The target is a DUF721 domain-containing protein from a Marinimicrobia bacterium.

Target sequence: MSDYLKGTNFKKIKAAINISTAWKNIVGKTIAKNTEIQNFKNGKVTVKTVNPIWRNELIFQKEDLLNRLKKEEPELNIKEIEFR

Starting minibinder sequence: SSFLSRAERRSARRIARKLVRKLDRAFPELVRELERRGGKYSPLLRERREAKREVREAERRSRSGSPAGDEEYVRAAERFARVFSRVYDALEAD

The two are predicted to dock like this:
């Protein structure tokens, strides 16, 4: 039965949901409302922000946010976070 | 919730709609598998139906132009996604 779920589409959808949930838990509602998890490919999470002020604020915390995402979702092998 | 600008609300709704479409394409196959595995999954099937109903209702209110409707749609899409995650986890564990 685990073979049924090995289709890449289901796994990618699940991963995106997990990352979005973890992100909201880590940064809280206010920051989450001003950000979008835009992509997760090859271990890189891309976060789009609504304006440069939020982008600069999050860049300052980049390593801490990445480490917290890794802790929340260890099986996704998150390696990098990028802010746009 | 009313603190979001009009542009931010439209962006959030667009993202939620993309998510709903992706889930709608993926769910029928998982639903068939849950049905094949039998009655122990009836609660999850009911949760999925309820979450989808909420998405449809919120979509209607959002189409009427209400800012509250946009926010309801985003929340309903997120709940629908969480049901997908629970279905995935249940099938993986079984």
């Amino acid at each position: 039965m685990s073979d049924y779920l090995k289709g890449t589409n289901f796994k990618k959808i699940k991963a995106a949901i997990n990352i979005s949930t973890a992100w909201k838990n880590i940064v809280g509602k206010t920051i989450a409302k001003n950000t979008e998890i835009q992509n997760f490919k090859n271990g890189k999470v891309t976060v789009k922000t609504v304006n440069p002020i939020w982008r600069n604020e999050l860049i300052f915390q980049k390593e801490d946010l990445l480490n917290r995402l890794k802790k929340e979702e260890p099986e996704l092998n998150i390696k990098e976070i990028e802010f746009r | 919730s009313s603190f979001l600008s009009r542009a931010e609300r439209r962006s959030a709704r667009r993202i939620a709609r993309k998510l709903v479409r992706k889930l709608d394409r993926a769910f029928p196959e998982l639903v068939r598998e849950l049905e094949r595995r039998g009655g122990k999954y009836s609660p999850l099937l009911r949760e999925r139906r309820e979450a989808k109903r909420e998405v449809r209702e919120a979509e209607r209110r959002s189409r009427s132009g209400s800012p509250a409707g946009d926010e309801e749609y985003v929340r309903a899409a997120e709940r629908f996604a969480r049901v997908f995650s629970r279905v995935y986890d249940a099938l993986e564990a079984d």

All structures and binding effects described here are computational predictions, not experimental measurements.

Trial 1 applies E29V, E78H and D89Q to the starting binder, and predicted affinity decreases sharply. Before the swaps, binder Glu29 hydrogen-bonds to target Tyr4 and lies against Tyr4 and Phe10. Binder Glu78 grazes target Lys24, and binder Asp89 forms a salt bridge with target Lys14. The variant cannot be placed reliably on the target, but removing acidic groups from a lysine-rich interface plausibly contributes. The starting design remains the running best.

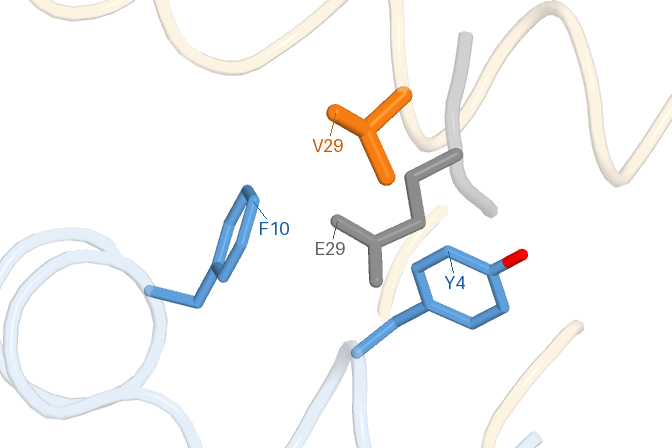
E29V is shown near target Tyr4 and Phe10, with the old side chain gray, the new one orange and target residues blue. These views use one predicted model apiece and draw its polar contacts as dashes; the text counts only contacts that most of the models share.

Trial 2 combines L30D, F84W and D89S and is strongly disfavored by the calculation. Binder Leu30, in helix 1, normally touches target Phe10, while binder Phe84, in helix 3, covers target Phe10, Ile13 and Ile17. No dependable binding geometry emerges. A charge beside this nonpolar patch, a larger ring and the loss of the Asp89 salt bridge could each be costly.

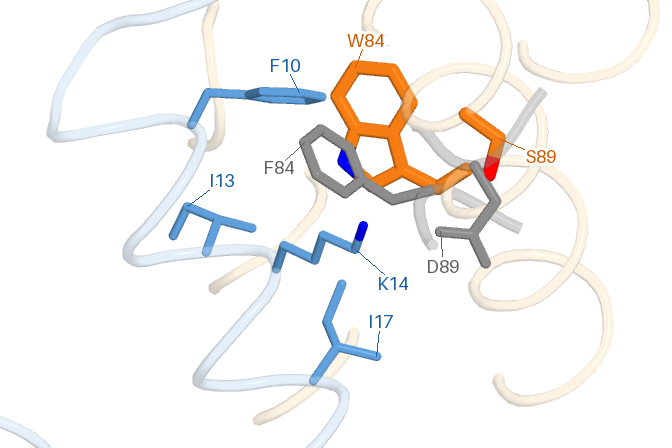
F84W and D89S are shown with target Phe10, Ile13, Lys14 and Ile17.

In trial 3, L23D alone is predicted to destabilize the complex severely. Binder Leu23, in helix 1, only brushes target Ile13, so direct contact explains little, and the variant's position is uncertain. Aspartate may disturb hydrophobic packing that holds the binder's own helices in place.

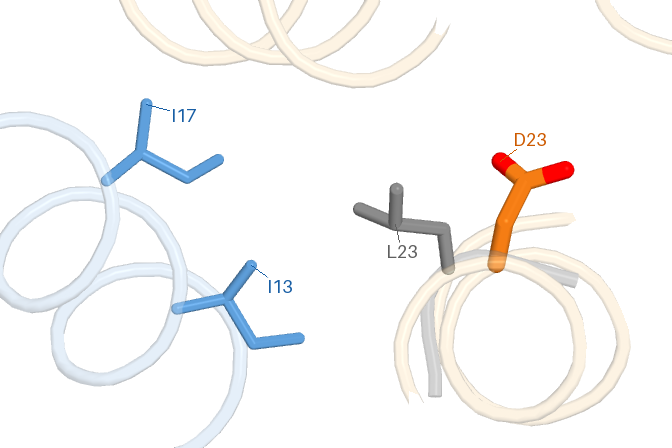
L23D is overlaid on the earlier design's pose, near target Ile13 and Ile17.

Trial 4 introduces E8A, L30I and E78Q, leaving predicted affinity essentially unchanged. Binder Glu8 rests on target Val50, whereas Ala8 just reaches target Asn34. Ile30 preserves the nonpolar contact with target Phe10, and Gln78 stays as marginal to target Lys24 as glutamate was. These positions appear to accept some variation, but the swaps are not carried forward.

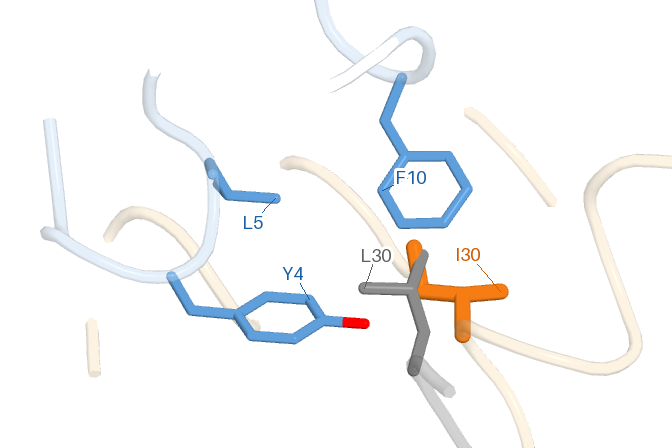
L30I is shown beside target Tyr4, Leu5 and Phe10.

Trial 5, K18R, is predicted to improve binding. Binder Lys18, in helix 1, has no consistent target partner, but Arg18 forms a salt bridge with target Glu36, perhaps because its longer side chain reaches the carboxylate more easily. Binder Leu4 and Ser11 also gain contact with target Lys33 and Val50, respectively. This variant becomes the running best.

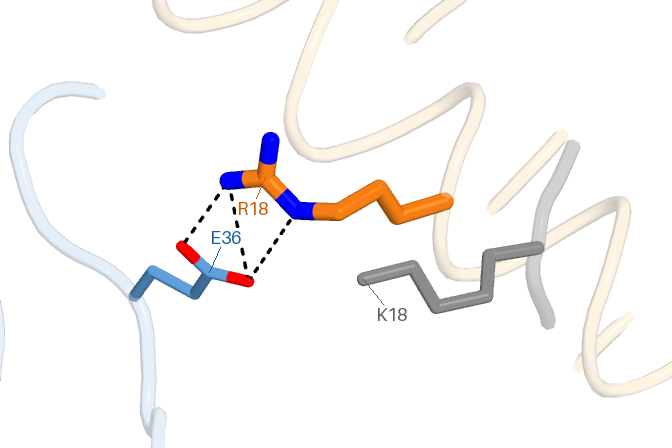
K18R is shown with target Glu36.

Trial 6 adds D24A, F84Y and E92A, which together are predicted to impair binding greatly. In the running best, binder Asp24 has no steady role at the interface, Phe84 sits on target Ile13 and Ile17, and Glu92 meets target Met1 and Leu5. The variant has no well-defined bound arrangement. A hydroxyl among the isoleucines is one possible cause, though the swaps cannot be separated.

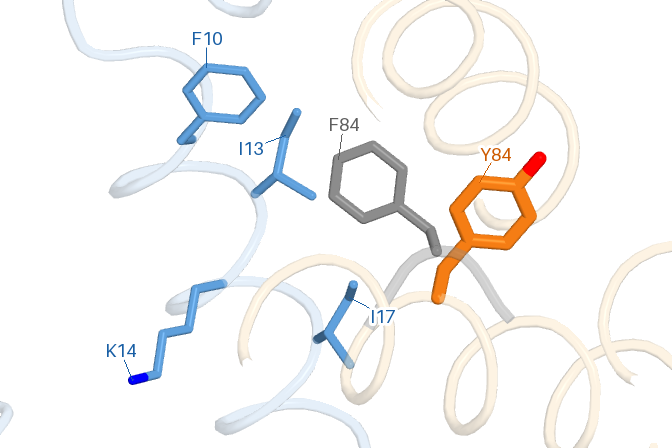
F84Y is shown among target Phe10, Ile13, Lys14 and Ile17.

With L30F, S85Q and D89T in trial 7, predicted affinity decreases steeply. Binder Ser85 and Asp89, a helical turn apart, hold target Lys14 through a hydrogen bond and a salt bridge. Lengthening the first and neutralizing the second could dismantle that arrangement, while Phe30 might crowd target Phe10. The modelled complex is too uncertain to confirm either idea.

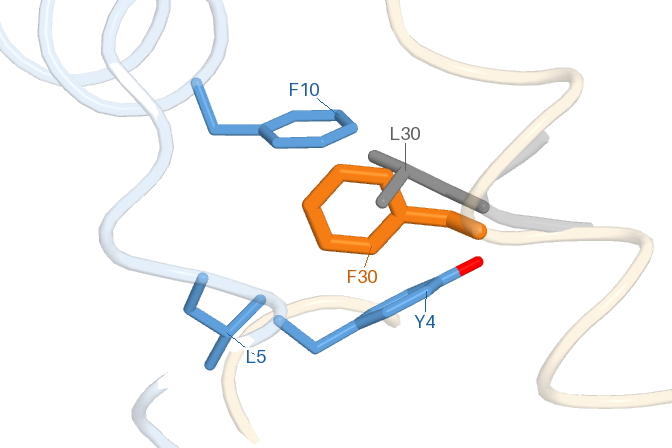
L30F is shown near target Tyr4, Leu5 and Phe10.

Trial 8 makes the single swap Y88F, and the calculation strongly disfavors it. Binder Tyr88, in helix 3, nestles among target Leu5, Phe10, Lys11 and Lys14. Phenylalanine retains the ring, yet the variant no longer docks convincingly. This points to a role for the hydroxyl, although no hydrogen bond to the target is seen that would explain it.

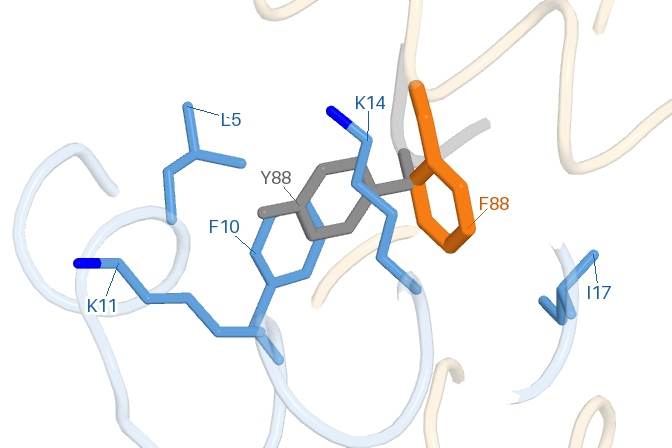
Y88F is shown with target Leu5, Phe10, Lys11, Lys14 and Ile17.

Trial 9, comprising E33I, F84N and Y88R, is predicted to destabilize the complex greatly. Binder Glu33 originally lies against target Tyr4, and the rings of Phe84 and Tyr88 cover much of the target's surface from Leu5 to Ile17. The new contacts cannot be assigned. Asparagine probably covers the isoleucines poorly, and arginine would bring positive charge toward target Lys11 and Lys14.

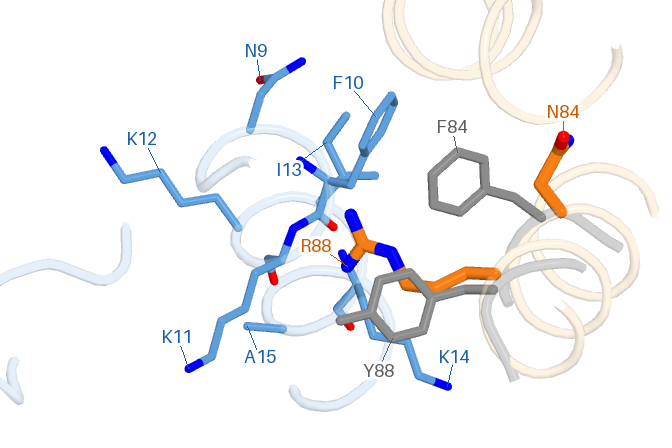
Y88R and F84N are overlaid on the earlier design's pose, with target residues Asn9 through Ala15.

Trial 10 pairs E8F with Y88E, giving a large decrease in predicted affinity. In the running best, binder Glu8 touches target Asn34, at the opposite end of the interface from Tyr88. The variant's placement is unreliable. Glutamate at position 88 might seem suited to the nearby target lysines, but it lacks a ring to lay against target Leu5 and Phe10. Phe8 may share responsibility.

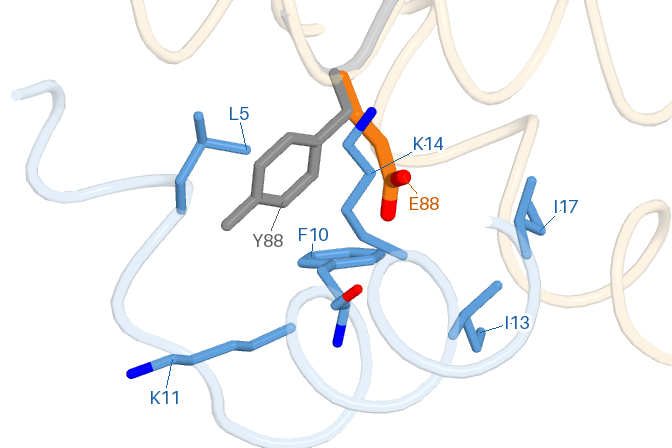
Y88E is superimposed on the earlier design's pose, with target Leu5, Phe10, Lys11, Ile13, Lys14 and Ile17.

In trial 11, E33K by itself is predicted to impair binding severely. The swap reverses the charge of a helix 1 residue that leans on target Tyr4, and no trustworthy complex results. Because the target's N-terminal region is rich in lysine, electrostatic repulsion may matter in addition to any lost packing.

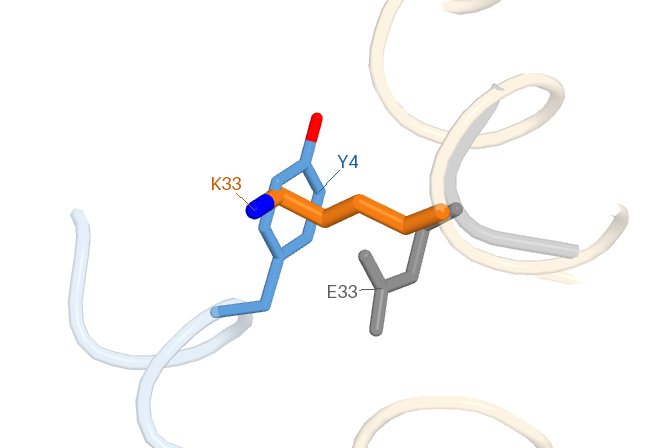
E33K is overlaid on the earlier design's pose, beside target Tyr4.

Trial 12 combines E29K and F84W and is heavily disfavored by the calculation. Binder Glu29 engages target Tyr4 through hydrogen bonding and also touches Phe10. A lysine side chain cannot accept hydrogen bonds as a carboxylate does, and tryptophan may be too bulky over target Ile13 and Ile17. Without a settled geometry for the variant, both explanations remain tentative.

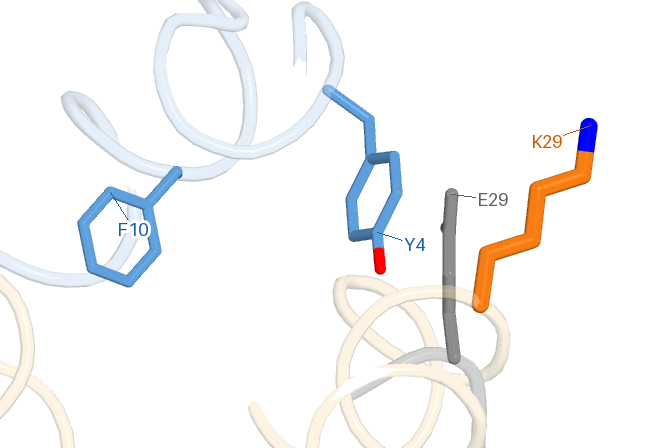
E29K is shown with target Tyr4 and Phe10.

Trial 13 introduces K22E and L91I, and predicted affinity decreases sharply. Binder Lys22 lies along target Ile13, whereas the shorter, oppositely charged Glu22 hardly reaches it. Ile91, in helix 3, keeps leucine's contact with target Leu5. The hydrogen bond from binder Glu29 to target Tyr4 also disappears. The contacts cast more suspicion on K22E, though neither swap is tested alone.

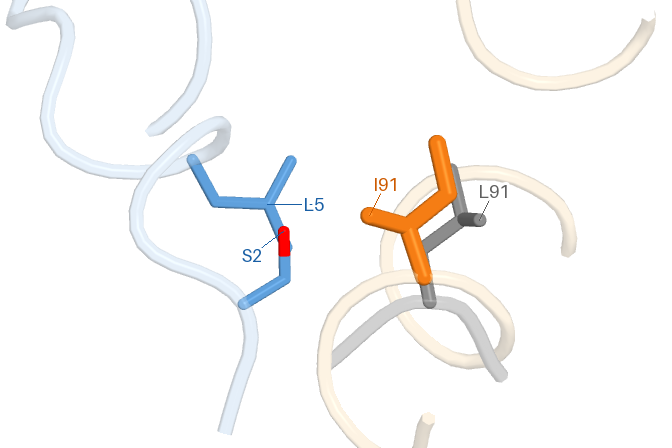
L91I is shown near target Ser2 and Leu5.

L4P and K22M, in trial 14, are predicted to destabilize the complex. Leu4, in the binder's N-terminal loop, rests against target Lys33, which Pro4 only skims. Met22 maintains contact with target Ile13 but carries no charge. Binder Ser11 loses its contact with target Val50, and Glu29 its hydrogen bond to target Tyr4, suggesting that helix 1 sits differently along its length.

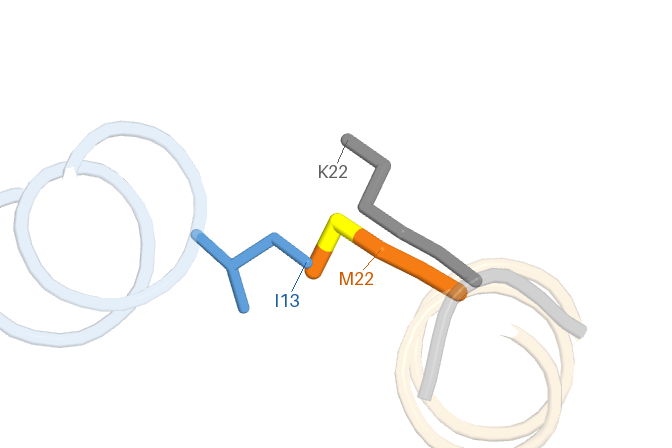
K22M is shown beside target Ile13.

Trial 15 makes the swaps E8Y, I15R and S85Q and is predicted to impair binding greatly. Binder Tyr8 only grazes target Lys33 and Asn34, while Arg15 touches target Glu36 as isoleucine did, without forming a salt bridge. Gln85 hydrogen-bonds to target Asn18 instead of Lys14, which gains a salt bridge with binder Glu92. Binder Leu4, Ser11 and Lys22 all lose their packing, so the new polar contacts apparently fail to compensate for a looser helix 1.

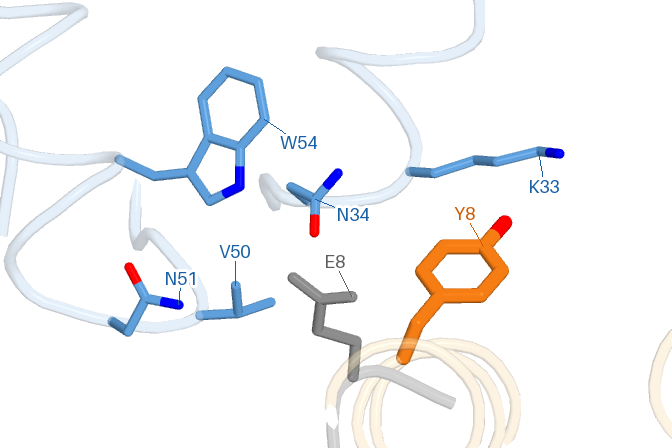
E8Y is shown with target Lys33, Asn34, Val50, Asn51 and Trp54.

Trial 16 applies S11R and E92A to the running best, still the K18R variant, and predicted affinity increases. Binder Arg11 keeps serine's contact with target Val50 and also hydrogen-bonds to the backbone of target Lys33. Binder Glu8 now lies against that lysine and forms a salt bridge with it. Ala92 retains only faint contact with target Met1, Ser2 and Leu5. The added polar network is the likelier source of the gain, although neither swap is isolated. Both are carried forward.

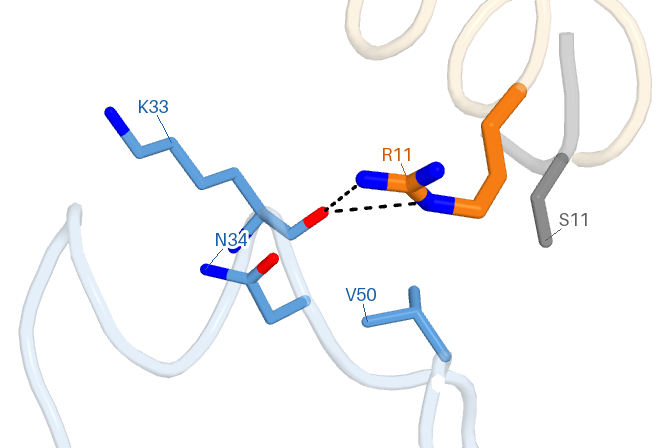
S11R is shown with target Lys33, Asn34 and Val50.

Trial 17, with S5T, R18K and K22R, is favored by the calculation. Binder loop position 5 has no persistent target contact before or after. The restored Lys18 keeps the salt bridge to target Glu36, so arginine is not required for it in this background, and Arg22 lies on target Ile13 as lysine did. These largely unchanged contacts do not explain the gain. The variant becomes the running best.

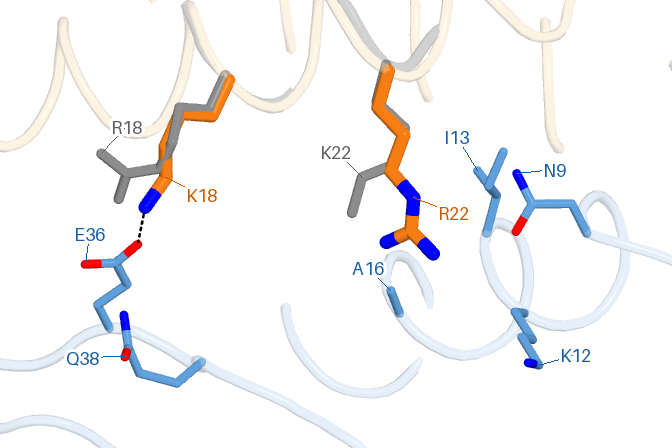
K22R and R18K are shown with target Asn9, Lys12, Ile13, Ala16, Glu36 and Gln38.

In trial 18, F3Y has no appreciable effect on predicted binding. Binder Phe3, in the N-terminal loop, only brushes target Lys33, and Tyr3 makes no consistent contact. The position seems too peripheral for a hydroxyl to matter, and the swap is not kept.

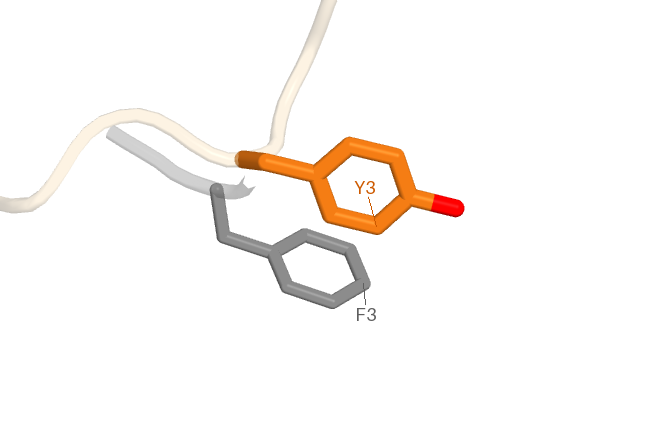
F3Y is shown with no target residue close enough to be drawn.

Trial 19 combines S62A and F84Y and is predicted to impair binding. Binder position 62, in helix 2, has no steady target contact in either form. Tyr84 stays on target Ile13 and Ile17 but exchanges packing against Phe10 for a hydrogen bond to its backbone, while binder Leu30 gains contact with target Tyr4. Burying the hydroxyl may cost more than the bond returns, consistent with trial 6, though an effect of S62A is not excluded. Neither swap is retained.

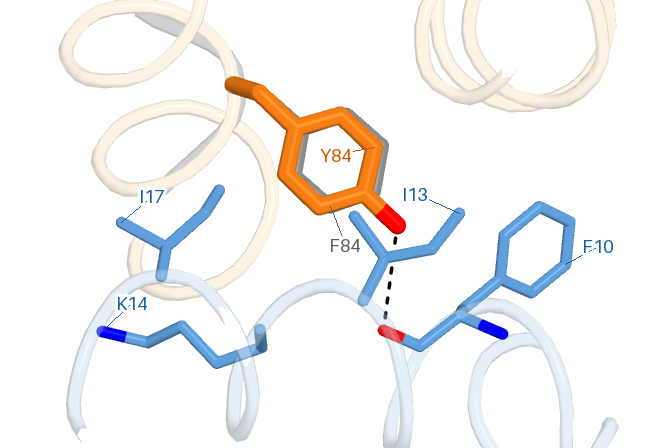
F84Y is shown against target Phe10, Ile13, Lys14 and Ile17.

The best design overall is that of trial 17, which differs from the start by S5T, S11R, K22R and E92A. Its predicted binding is much better than that of the starting design, and its interface is modelled with confidence.

Final minibinder sequence: SSFLTRAERRRARRIARKLVRRLDRAFPELVRELERRGGKYSPLLRERREAKREVREAERRSRSGSPAGDEEYVRAAERFARVFSRVYDALAAD

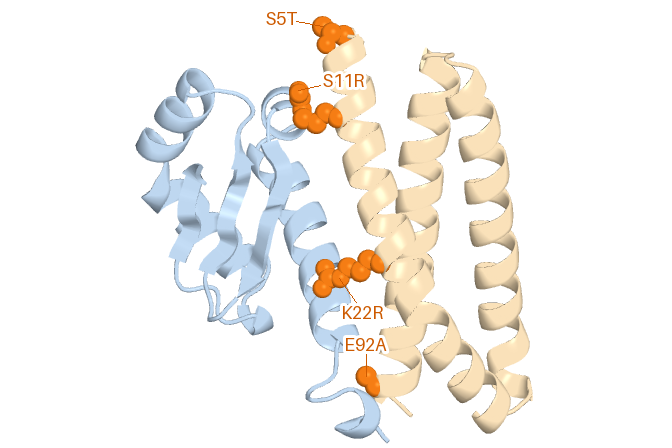
The whole final complex is shown with the target pale blue, the binder pale orange and side chains that differ from the start as orange spheres.

The predictions favor a binder that covers the target's nonpolar patch of Leu5, Phe10, Ile13 and Ile17 using helices 1 and 3. Binder Phe84 and Tyr88 supply the central rings, surrounded by small Ala26 and Ala81 and aliphatic Leu30 and Leu91. A long, basic side chain at binder position 22 appears to suit target Ile13. At the patch's edge, binder Glu29 and Glu33 engage target Tyr4, Ser85 and Asp89 hold target Lys14, and Glu78 pairs with target Lys24.

Toward the binder's N-terminus, the predictions favor complementary charges and long hydrogen-bond donors. Binder Leu4 and Glu8 meet target Lys33, Arg11 reaches that residue's backbone, and Arg14 and Lys18 form salt bridges with target Glu36, which binder Ile15 also touches.

Single swaps argue against aspartate at binder position 23, lysine at 33 and removal of the Tyr88 hydroxyl. Combined swaps suggest, less directly, avoiding larger or more polar replacements for Phe84, loss of the acids at 29 and 89, glutamine at 85 and loss of positive charge at 22. Overall, the calculation favors keeping the aromatic center and its acidic border intact while extending polar contacts around target Lys33 and Glu36.